# Substitutions in a minibinder against a DUF423 domain protein

Target, the DUF423 domain-containing protein from Ochrophyta: MVWHVVAALSGASGVGLGAIGAHRLKNKTEKEKNDWNTATRYQLIHSLALAVLPAYQRSNARTAAGVLFTSGIILFSGSIYTYILTDNIKMSGAAPLGGMAFIAGWLSLALLKR

Starting binder, a 64-residue minibinder: NKKEEEKEKEELKQDIKNFSKVYKIQAKIVKKLKKKDPNSVETKFAESLLKINKILLKELKKQL

In silico complex, binder last:
């Protein structure tokens, strides 16, 4: 399992999305700009969480944390980026599920062993 | 005012150029991941992220 590769891709993308998004998305509302910043913050935090997973012993809980964090990034941050970029609020419908995936991933992390 | 607008446009072009480089590197990595295991979690994640980044590039180019 290559959680550090997922972390690298997500982390680099998150920096780019954060640096460009709020300043360069003209015609977006203040709410959309705030949502974009939240999405990049959560993407970067959970990219870091993914980067540290290989430091723990292999286990079902470690795999669950990795899957939940990656799913959370796509469902939460990805759906927010998509709804803003496409002007289609329906694209944000998965964001609450992504937030729950993040929560479950952090709880799974508590079960890991070095 | 016209000078400020040209400065912002040049900064936008530079941002597009920089992000395009990141996008191209990510696309190469996605291609390798798909060859190795097209159904893995890392491949599906990388594909989804690449799609989002492509949409951002299109939006930035509209602002030129």

Every structure here is modelled, and every effect on binding is a prediction drawn from those models, not a measurement.

1. What happens when two helix 2 residues of the starting design, the first working design, change together as F45W/E59L? Binder F45 packs on the target's V6, S10, T70, I73 and I74, while binder E59 lies against the target's L85. Prediction: the candidate scores far above the starting design and becomes the working design. The modelled pose shifts. W45 now packs on target V67, T70, S71 and I74, and L59 on target L85 and T86. A likely contributor is the loss of a charged side chain beside the target's greasy L85, but the two substitutions arrive together, so neither can claim the gain.

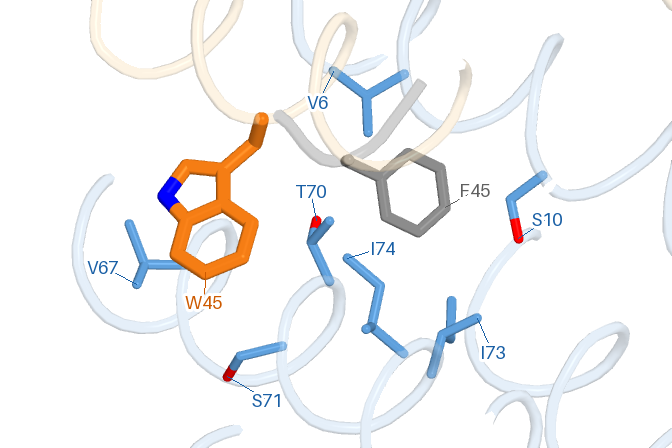
Close-up of F45W, with the old side chain gray, the new one orange and the target's residues, including V6, V67, T70 and I74, blue. Each close-up shows one of several predicted models, with close polar atoms joined by dashes; the text goes by what most predictions agree on, which may be fewer bonds.

2. How does the working design respond to D15A/A46N? Binder D15, in helix 1, packs on the target's I20 and forms a salt bridge with the target's R24. Binder A46, in helix 2, only grazes the target's V6 and L9. Prediction: the pair is computed to be strongly unfavorable, and the working design keeps D15 and A46. A15 still touches target I20 but can no longer pair with R24, and N46 packs on V6 and L9. The lost charge pairing and a polar amide set against two hydrophobic residues could each contribute; the pair does not separate them.

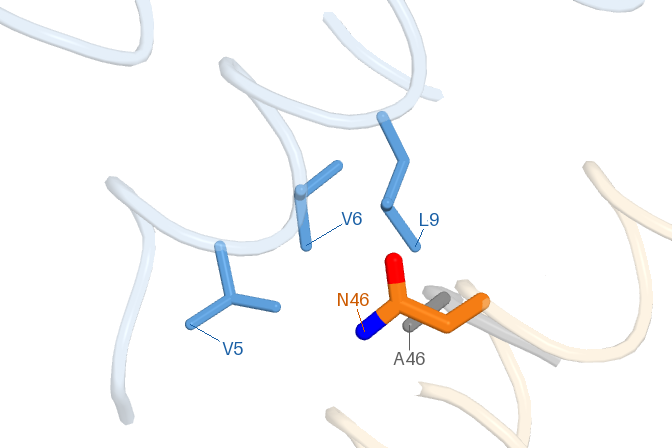
Close-up of A46N, with the target's V5, V6 and L9.

3. Suppose position 15 receives a long hydrophobic side chain and a leucine changes shape, as D15M/L60I. What then? In the working design, binder D15 holds its salt bridge with target R24 and its contact with I20, while binder L60, near the end of helix 2, packs on target I20 and L85. Prediction: binding is expected to diminish greatly, so both substitutions are dropped. The model does not settle on a credible placement for this candidate, so no new contacts can be read. Methionine cannot replace aspartate's charge opposite R24, which may matter here, but the share owed to L60I is unknown.

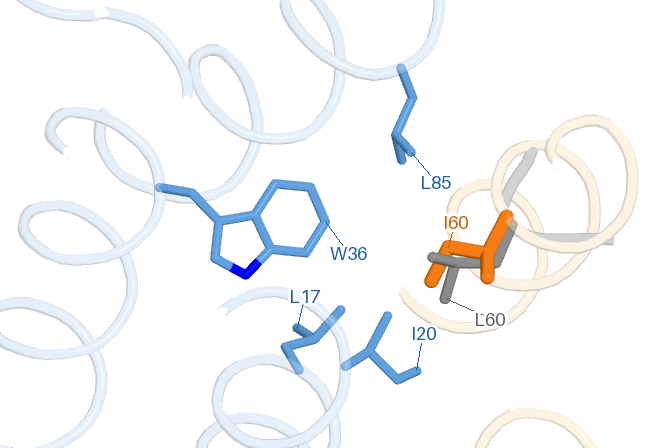
Close-up of L60I, with the target's L17, I20, W36 and L85.

4. What do two changes at acidic positions do, one keeping the charge and one removing it, in E11D/E42M? Binder E11, in helix 1, makes a salt bridge with the target's R24. Binder E42, at the start of helix 2, packs on the target's V2 and W3 and hydrogen-bonds to W3. Prediction: the candidate scores below the working design, which stays as it was. D11 keeps the salt bridge and also packs on R24. M42 packs on target M1, V2 and W3 but has no hydrogen bond to W3, and binder V30 and L33 lose their contacts with target L9 and V2. The added hydrophobic contact evidently does not make up for the losses, though the pair leaves the cause open.

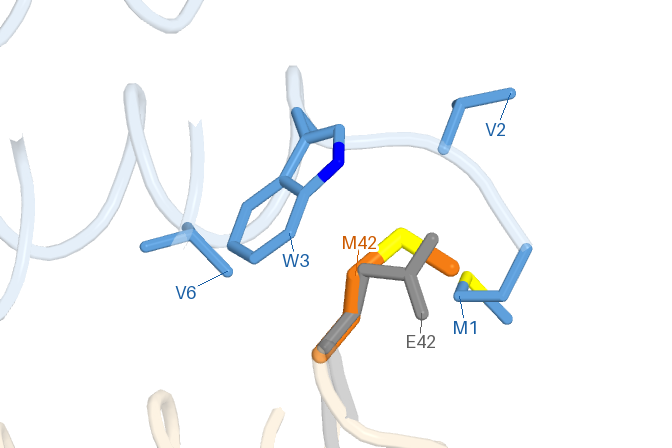
Close-up of E42M, with the target's M1, V2, W3 and V6.

5. Can a residue without a steady target contact be given one? N18M tests this in helix 1, where binder N18 touches nothing on the target consistently. Prediction: this single substitution is predicted to impair binding, and N18 remains. M18 does pack on the target's G16, and binder L59 gains a contact with target T82, while binder E42 loses its hydrogen bond to target W3. Glycine offers a side chain little to hold, so the new contact may be worth little; the contacts do not fully explain the drop.

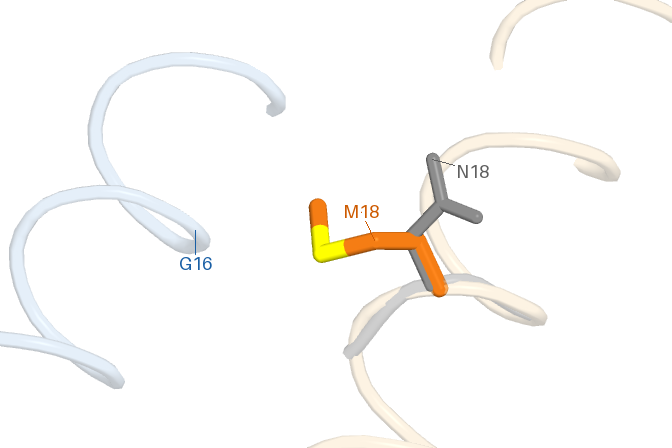
Close-up of N18M, with the target's G16.

6. What if one helix 2 side chain gets shorter while another becomes aromatic, as in E42D/L49F? Binder E42 packs on target V2 and W3 and hydrogen-bonds to W3; binder L49 packs on target T70 and I74. Prediction: the pair is computed to be unfavorable, and the working design is unchanged. D42 reaches target M1, V2 and W3, and its side chain hydrogen-bonds to the backbone of V2. F49 packs on L9, S10, S13 and I74. Binder V30 loses its contact with L9. More contacts at both positions do not bring a better result; the bulk of phenylalanine may be hard to fit, but E42D could also be responsible.

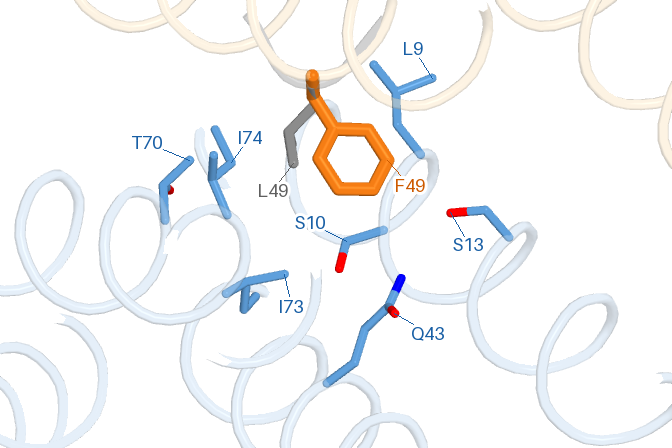
Close-up of L49F, with the target's L9, S10, S13, T70, I73 and I74 among the residues drawn.

7. How much can a single hydroxyl matter? S48A removes one from helix 2, where binder S48 just brushes the target's I74. Prediction: the candidate scores above the working design and replaces it, so A48 is carried forward. A48 brushes I74 just as lightly. Elsewhere, binder D15 now also packs on target R24, and binder E42 loses its hydrogen bond to target W3. A nonpolar methyl probably suits the neighborhood of I74 better than a polar hydroxyl, although the direct contacts hardly change and give only weak support.

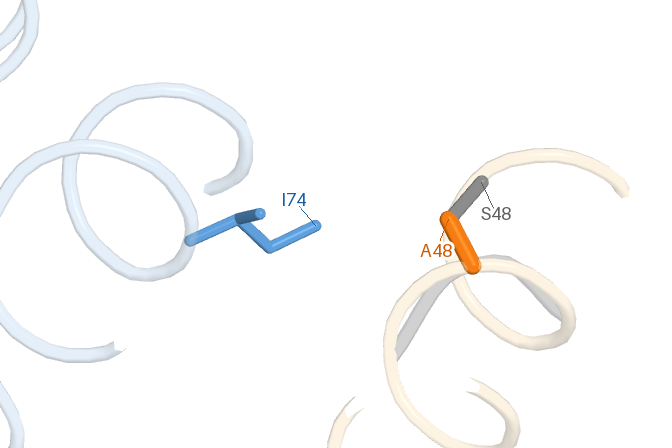
Close-up of S48A, with the target's I74.

8. What does one extra methylene group do in helix 1? In V22I, binder V22 starts out only skimming the target's A12. Prediction: the candidate scores level with the working design, which keeps V22. I22 packs more fully on A12, and binder N53 gains a hydrogen bond to target S13, while D15 loses its packing on R24. The larger side chain does find more surface, but alanine is small, so the added contact may be too modest to register.

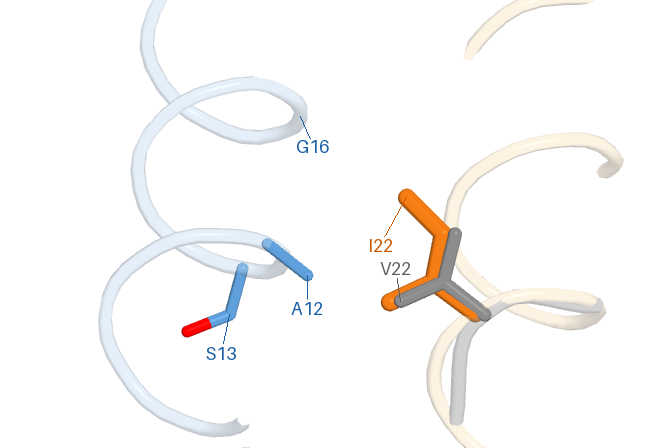
Close-up of V22I, with the target's A12, S13 and G16.

9. Position 59 now carries a leucine. What does a smaller, more polar side chain do there? L59T replaces a binder residue that packs on the target's T82, L85 and T86. Prediction: binding is expected to fall sharply, and L59 stays. The model finds no placement it can support, so T59 has no contacts worth reading. Threonine is shorter than leucine and carries a hydroxyl, so it probably fills the space beside L85 less well. Here a single substitution accounts for the whole change.

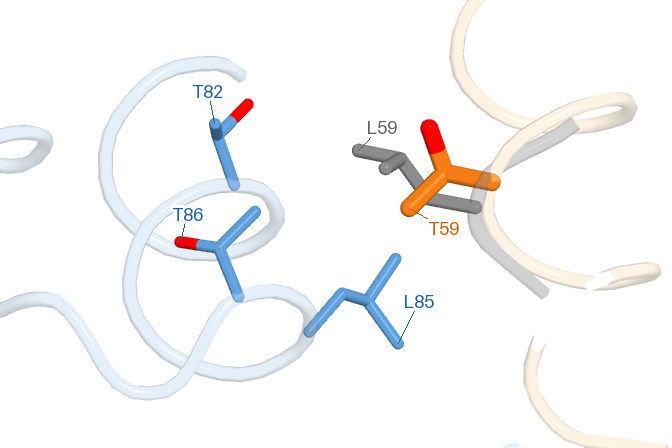
Close-up of L59T, with the target's T82, L85 and T86.

10. What follows from exchanging one aromatic ring for another while adding a third elsewhere, in F19H/Q63Y? Binder F19, in helix 1, packs on the target's S13, G16 and L17. Binder Q63, near the end of helix 2, packs on target L85, and its side chain hydrogen-bonds to that residue's backbone. Prediction: the pair is predicted to diminish binding, and neither substitution is kept. H19 holds S13 and G16 but loses L17. Y63 leaves L85, packs on L25 and K28, and hydrogen-bonds to the backbone of K26. Histidine is more polar than phenylalanine and probably suits L17 less, but Q63Y may share the blame. New hydrogen bonds from binder Q26 and N53 to target S13 do not rescue the score.

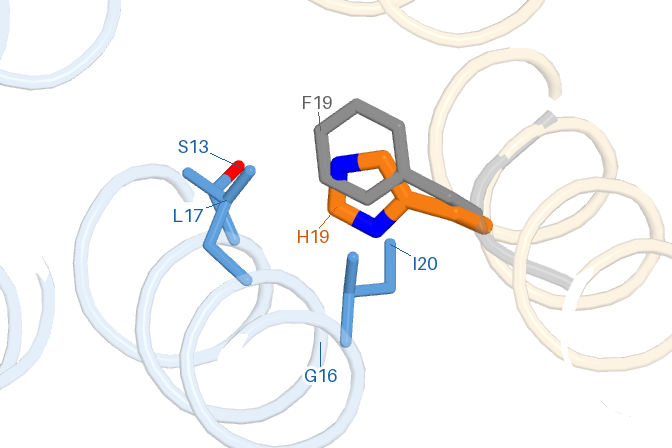
Close-up of F19H, with the target's S13, G16, L17 and I20.

11. Can position 45 be polar if position 56 becomes aromatic? In W45Q/L56F, binder W45 begins packed on the target's V67, T70, S71 and I74, and binder L56 on the target's Y81. Prediction: the candidate scores below the working design, so W45 and L56 remain. Q45 touches only W3 and T70, while F56 packs on G78 and Y81. Binder I29 also loses its contact with target L9. Glutamine is polar and gives up the contacts with V67 and I74, a plausible cost, yet L56F has not been tested alone.

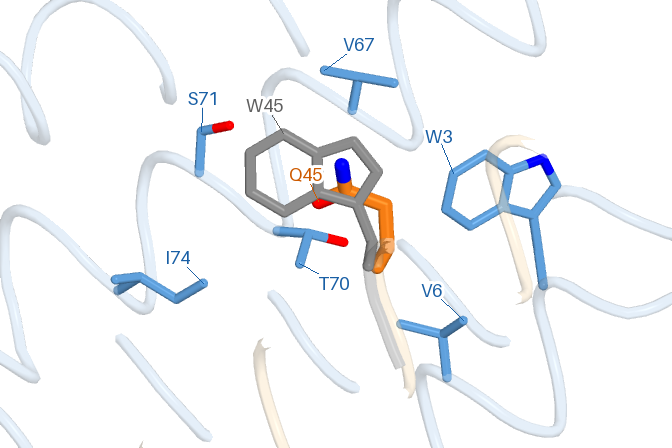
Close-up of W45Q, with the target's W3, V6, V67, T70, S71 and I74.

12. And if position 45 stays hydrophobic but loses its ring, while a nearby leucine becomes isoleucine? W45M/L49I changes binder W45, which packs on the target's V67, T70, S71 and I74, and binder L49, which packs on T70 and I74. Prediction: the pair is predicted to improve binding, and the candidate becomes the working design with M45 and I49. M45 packs on W3, V6, V67 and T70; I49 packs on L9, S10, T70 and I74. Binder N53 gains a hydrogen bond to S13 and L56 a contact with L17, while I52 loses I74. Both new side chains remain nonpolar against a largely nonpolar surface, which fits the result without showing which one drives it.

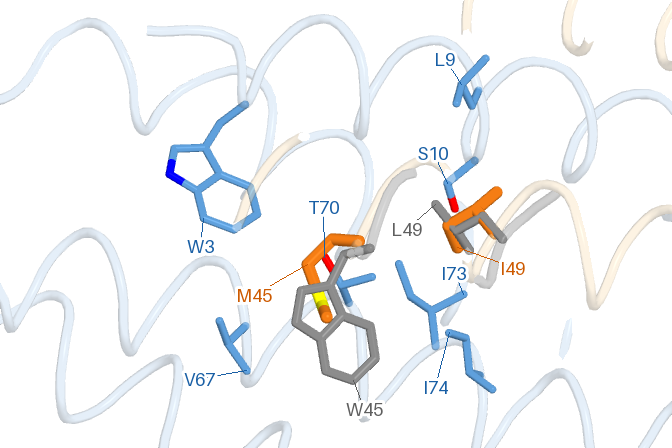
Close-up of W45M and L49I, with the target's W3, L9, S10, V67, T70, I73 and I74.

13. Does V22I behave differently in this new setting, with K9R beside it? Binder K9 has no steady target contact, and binder V22 again only skims the target's A12. Prediction: the candidate is computed to be neither favorable nor unfavorable, and the working design stands. R9 still finds no steady partner, and I22 packs on A12 as before. K9R preserves the positive charge, so little change is expected from it.

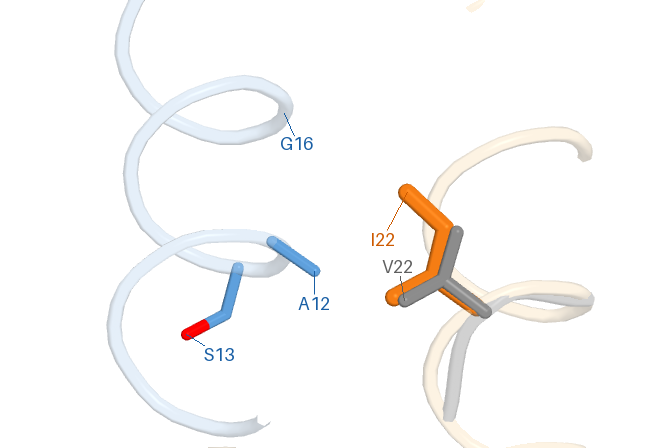
Close-up of V22I in the new working design, with the target's A12, S13 and G16.

14. What if both changes fall where the binder has no steady hold on the target? K9R/S40A pairs the helix 1 lysine with S40, in the loop between the helices. Prediction: binding is expected to stay about the same, and K9 and S40 are retained. Neither R9 nor A40 gains a steady target contact, which is consistent with the flat result.

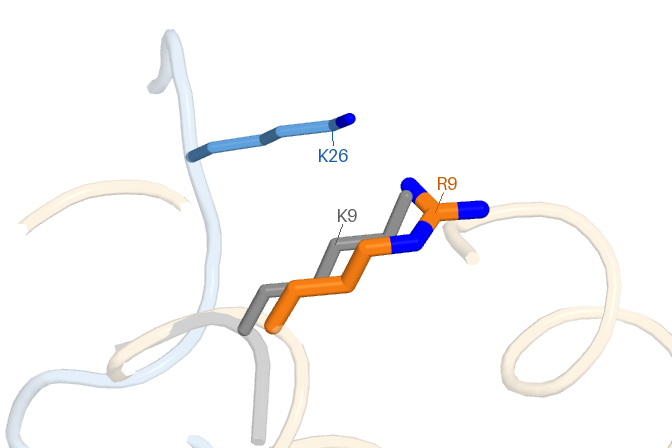
Close-up of K9R, with the target's K26.

15. Does removing a negative charge near the start of helix 1 matter? E8A/K9R changes two binder residues that both lack steady target contacts. Prediction: the candidate scores on a par with the working design, which is left alone. A8 comes only marginally near target R24 and K26, and R9 still holds nothing. Any effect of losing the charge at position 8 is too small to see in this pair.

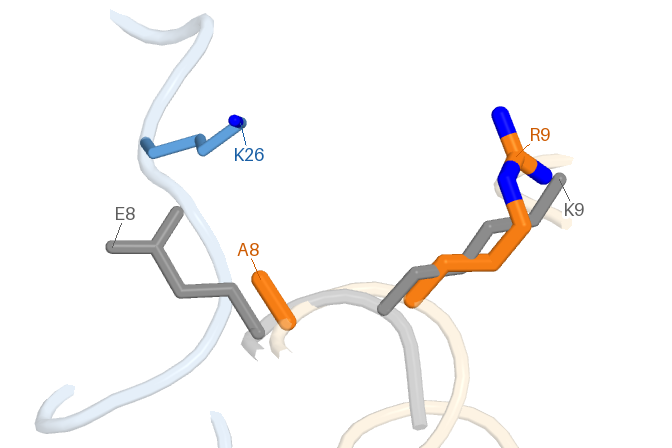
Close-up of E8A and K9R, with the target's K26.

16. Position 49 now holds isoleucine. How does it take a phenylalanine? In I49F, binder I49 starts packed on the target's L9, S10, T70 and I74. Prediction: this substitution alone is predicted to impair binding, and I49 stays. F49 keeps L9, S10 and I74 and trades T70 for I73. Around it, binder V41 loses target W3, M45 loses V6 and L56 loses L17, while I52 gains I74. The larger aromatic ring probably disturbs its neighbors more than its own contacts repay.

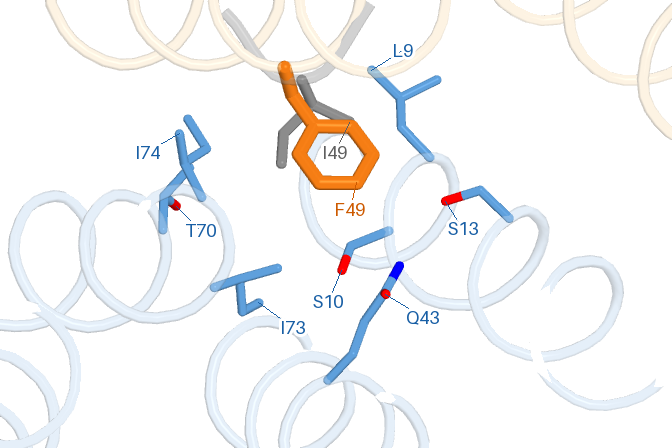
Close-up of I49F, with the target's L9, S10, S13, T70, I73 and I74 among the residues drawn.

17. What does replacing a charged residue at the very start of helix 1 do? K2N alters a binder lysine with no steady target contact. Prediction: the candidate scores about level with the working design, and K2 remains. N2 touches nothing on the target either, so the contacts offer no reason to expect a change.

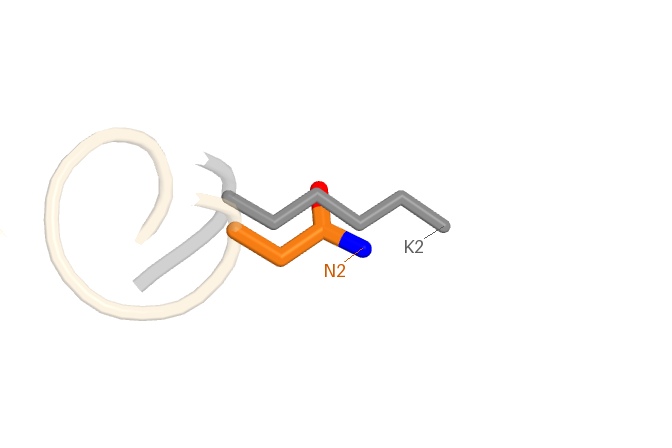
Close-up of K2N, where no target residue is close enough to be drawn.

The best design overall is therefore the one set by W45M/L49I. Relative to the start it carries F45M, S48A, L49I and E59L, and it is predicted to bind far better than the starting design.

Final binder: NKKEEEKEKEELKQDIKNFSKVYKIQAKIVKKLKKKDPNSVETKMAEAILKINKILLKLLKKQL

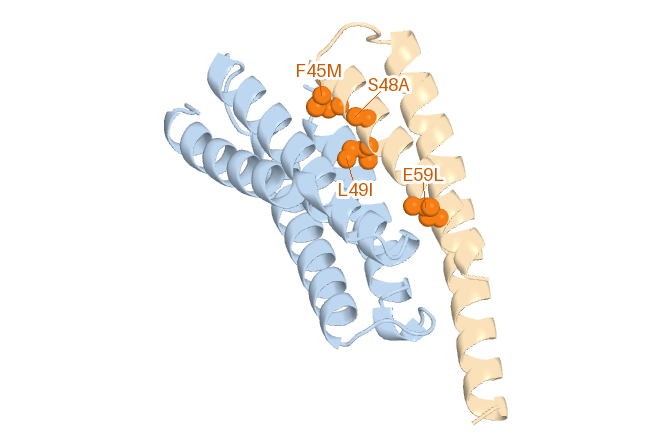
The whole final complex, with the target pale blue, the binder pale orange and the side chains that differ from the start shown as orange spheres.

What does this target want from a binder? The predictions favor a nonpolar helix 2 face. Position 59 carries the clearest lesson: leucine beside the target's T82, L85 and T86 is strongly preferred to threonine. Position 49 favors isoleucine over the bulkier phenylalanine against L9, S10, T70 and I74. Position 48 favors a small, nonpolar alanine near I74. Position 45 appears to want a hydrophobic side chain facing W3, V6, V67 and T70, with methionine in the best design, but every change there came with a partner.

On helix 1, the predictions favor keeping D15 opposite the target's R24; both candidates that lost this acid fell far behind, though each carried a second substitution. F19, E42 and Q63 are also best left alone on present evidence, again from paired changes only. N18 is preferred to methionine, even though methionine makes a new contact.

Positions 2, 8, 9, 22 and 40 tolerate the changes tried, so they offer room for other design needs but little predicted gain in binding. What the predictions advise against is a shorter, more polar side chain at 59, a bulky ring at 49, and counting contacts as if each new one must help.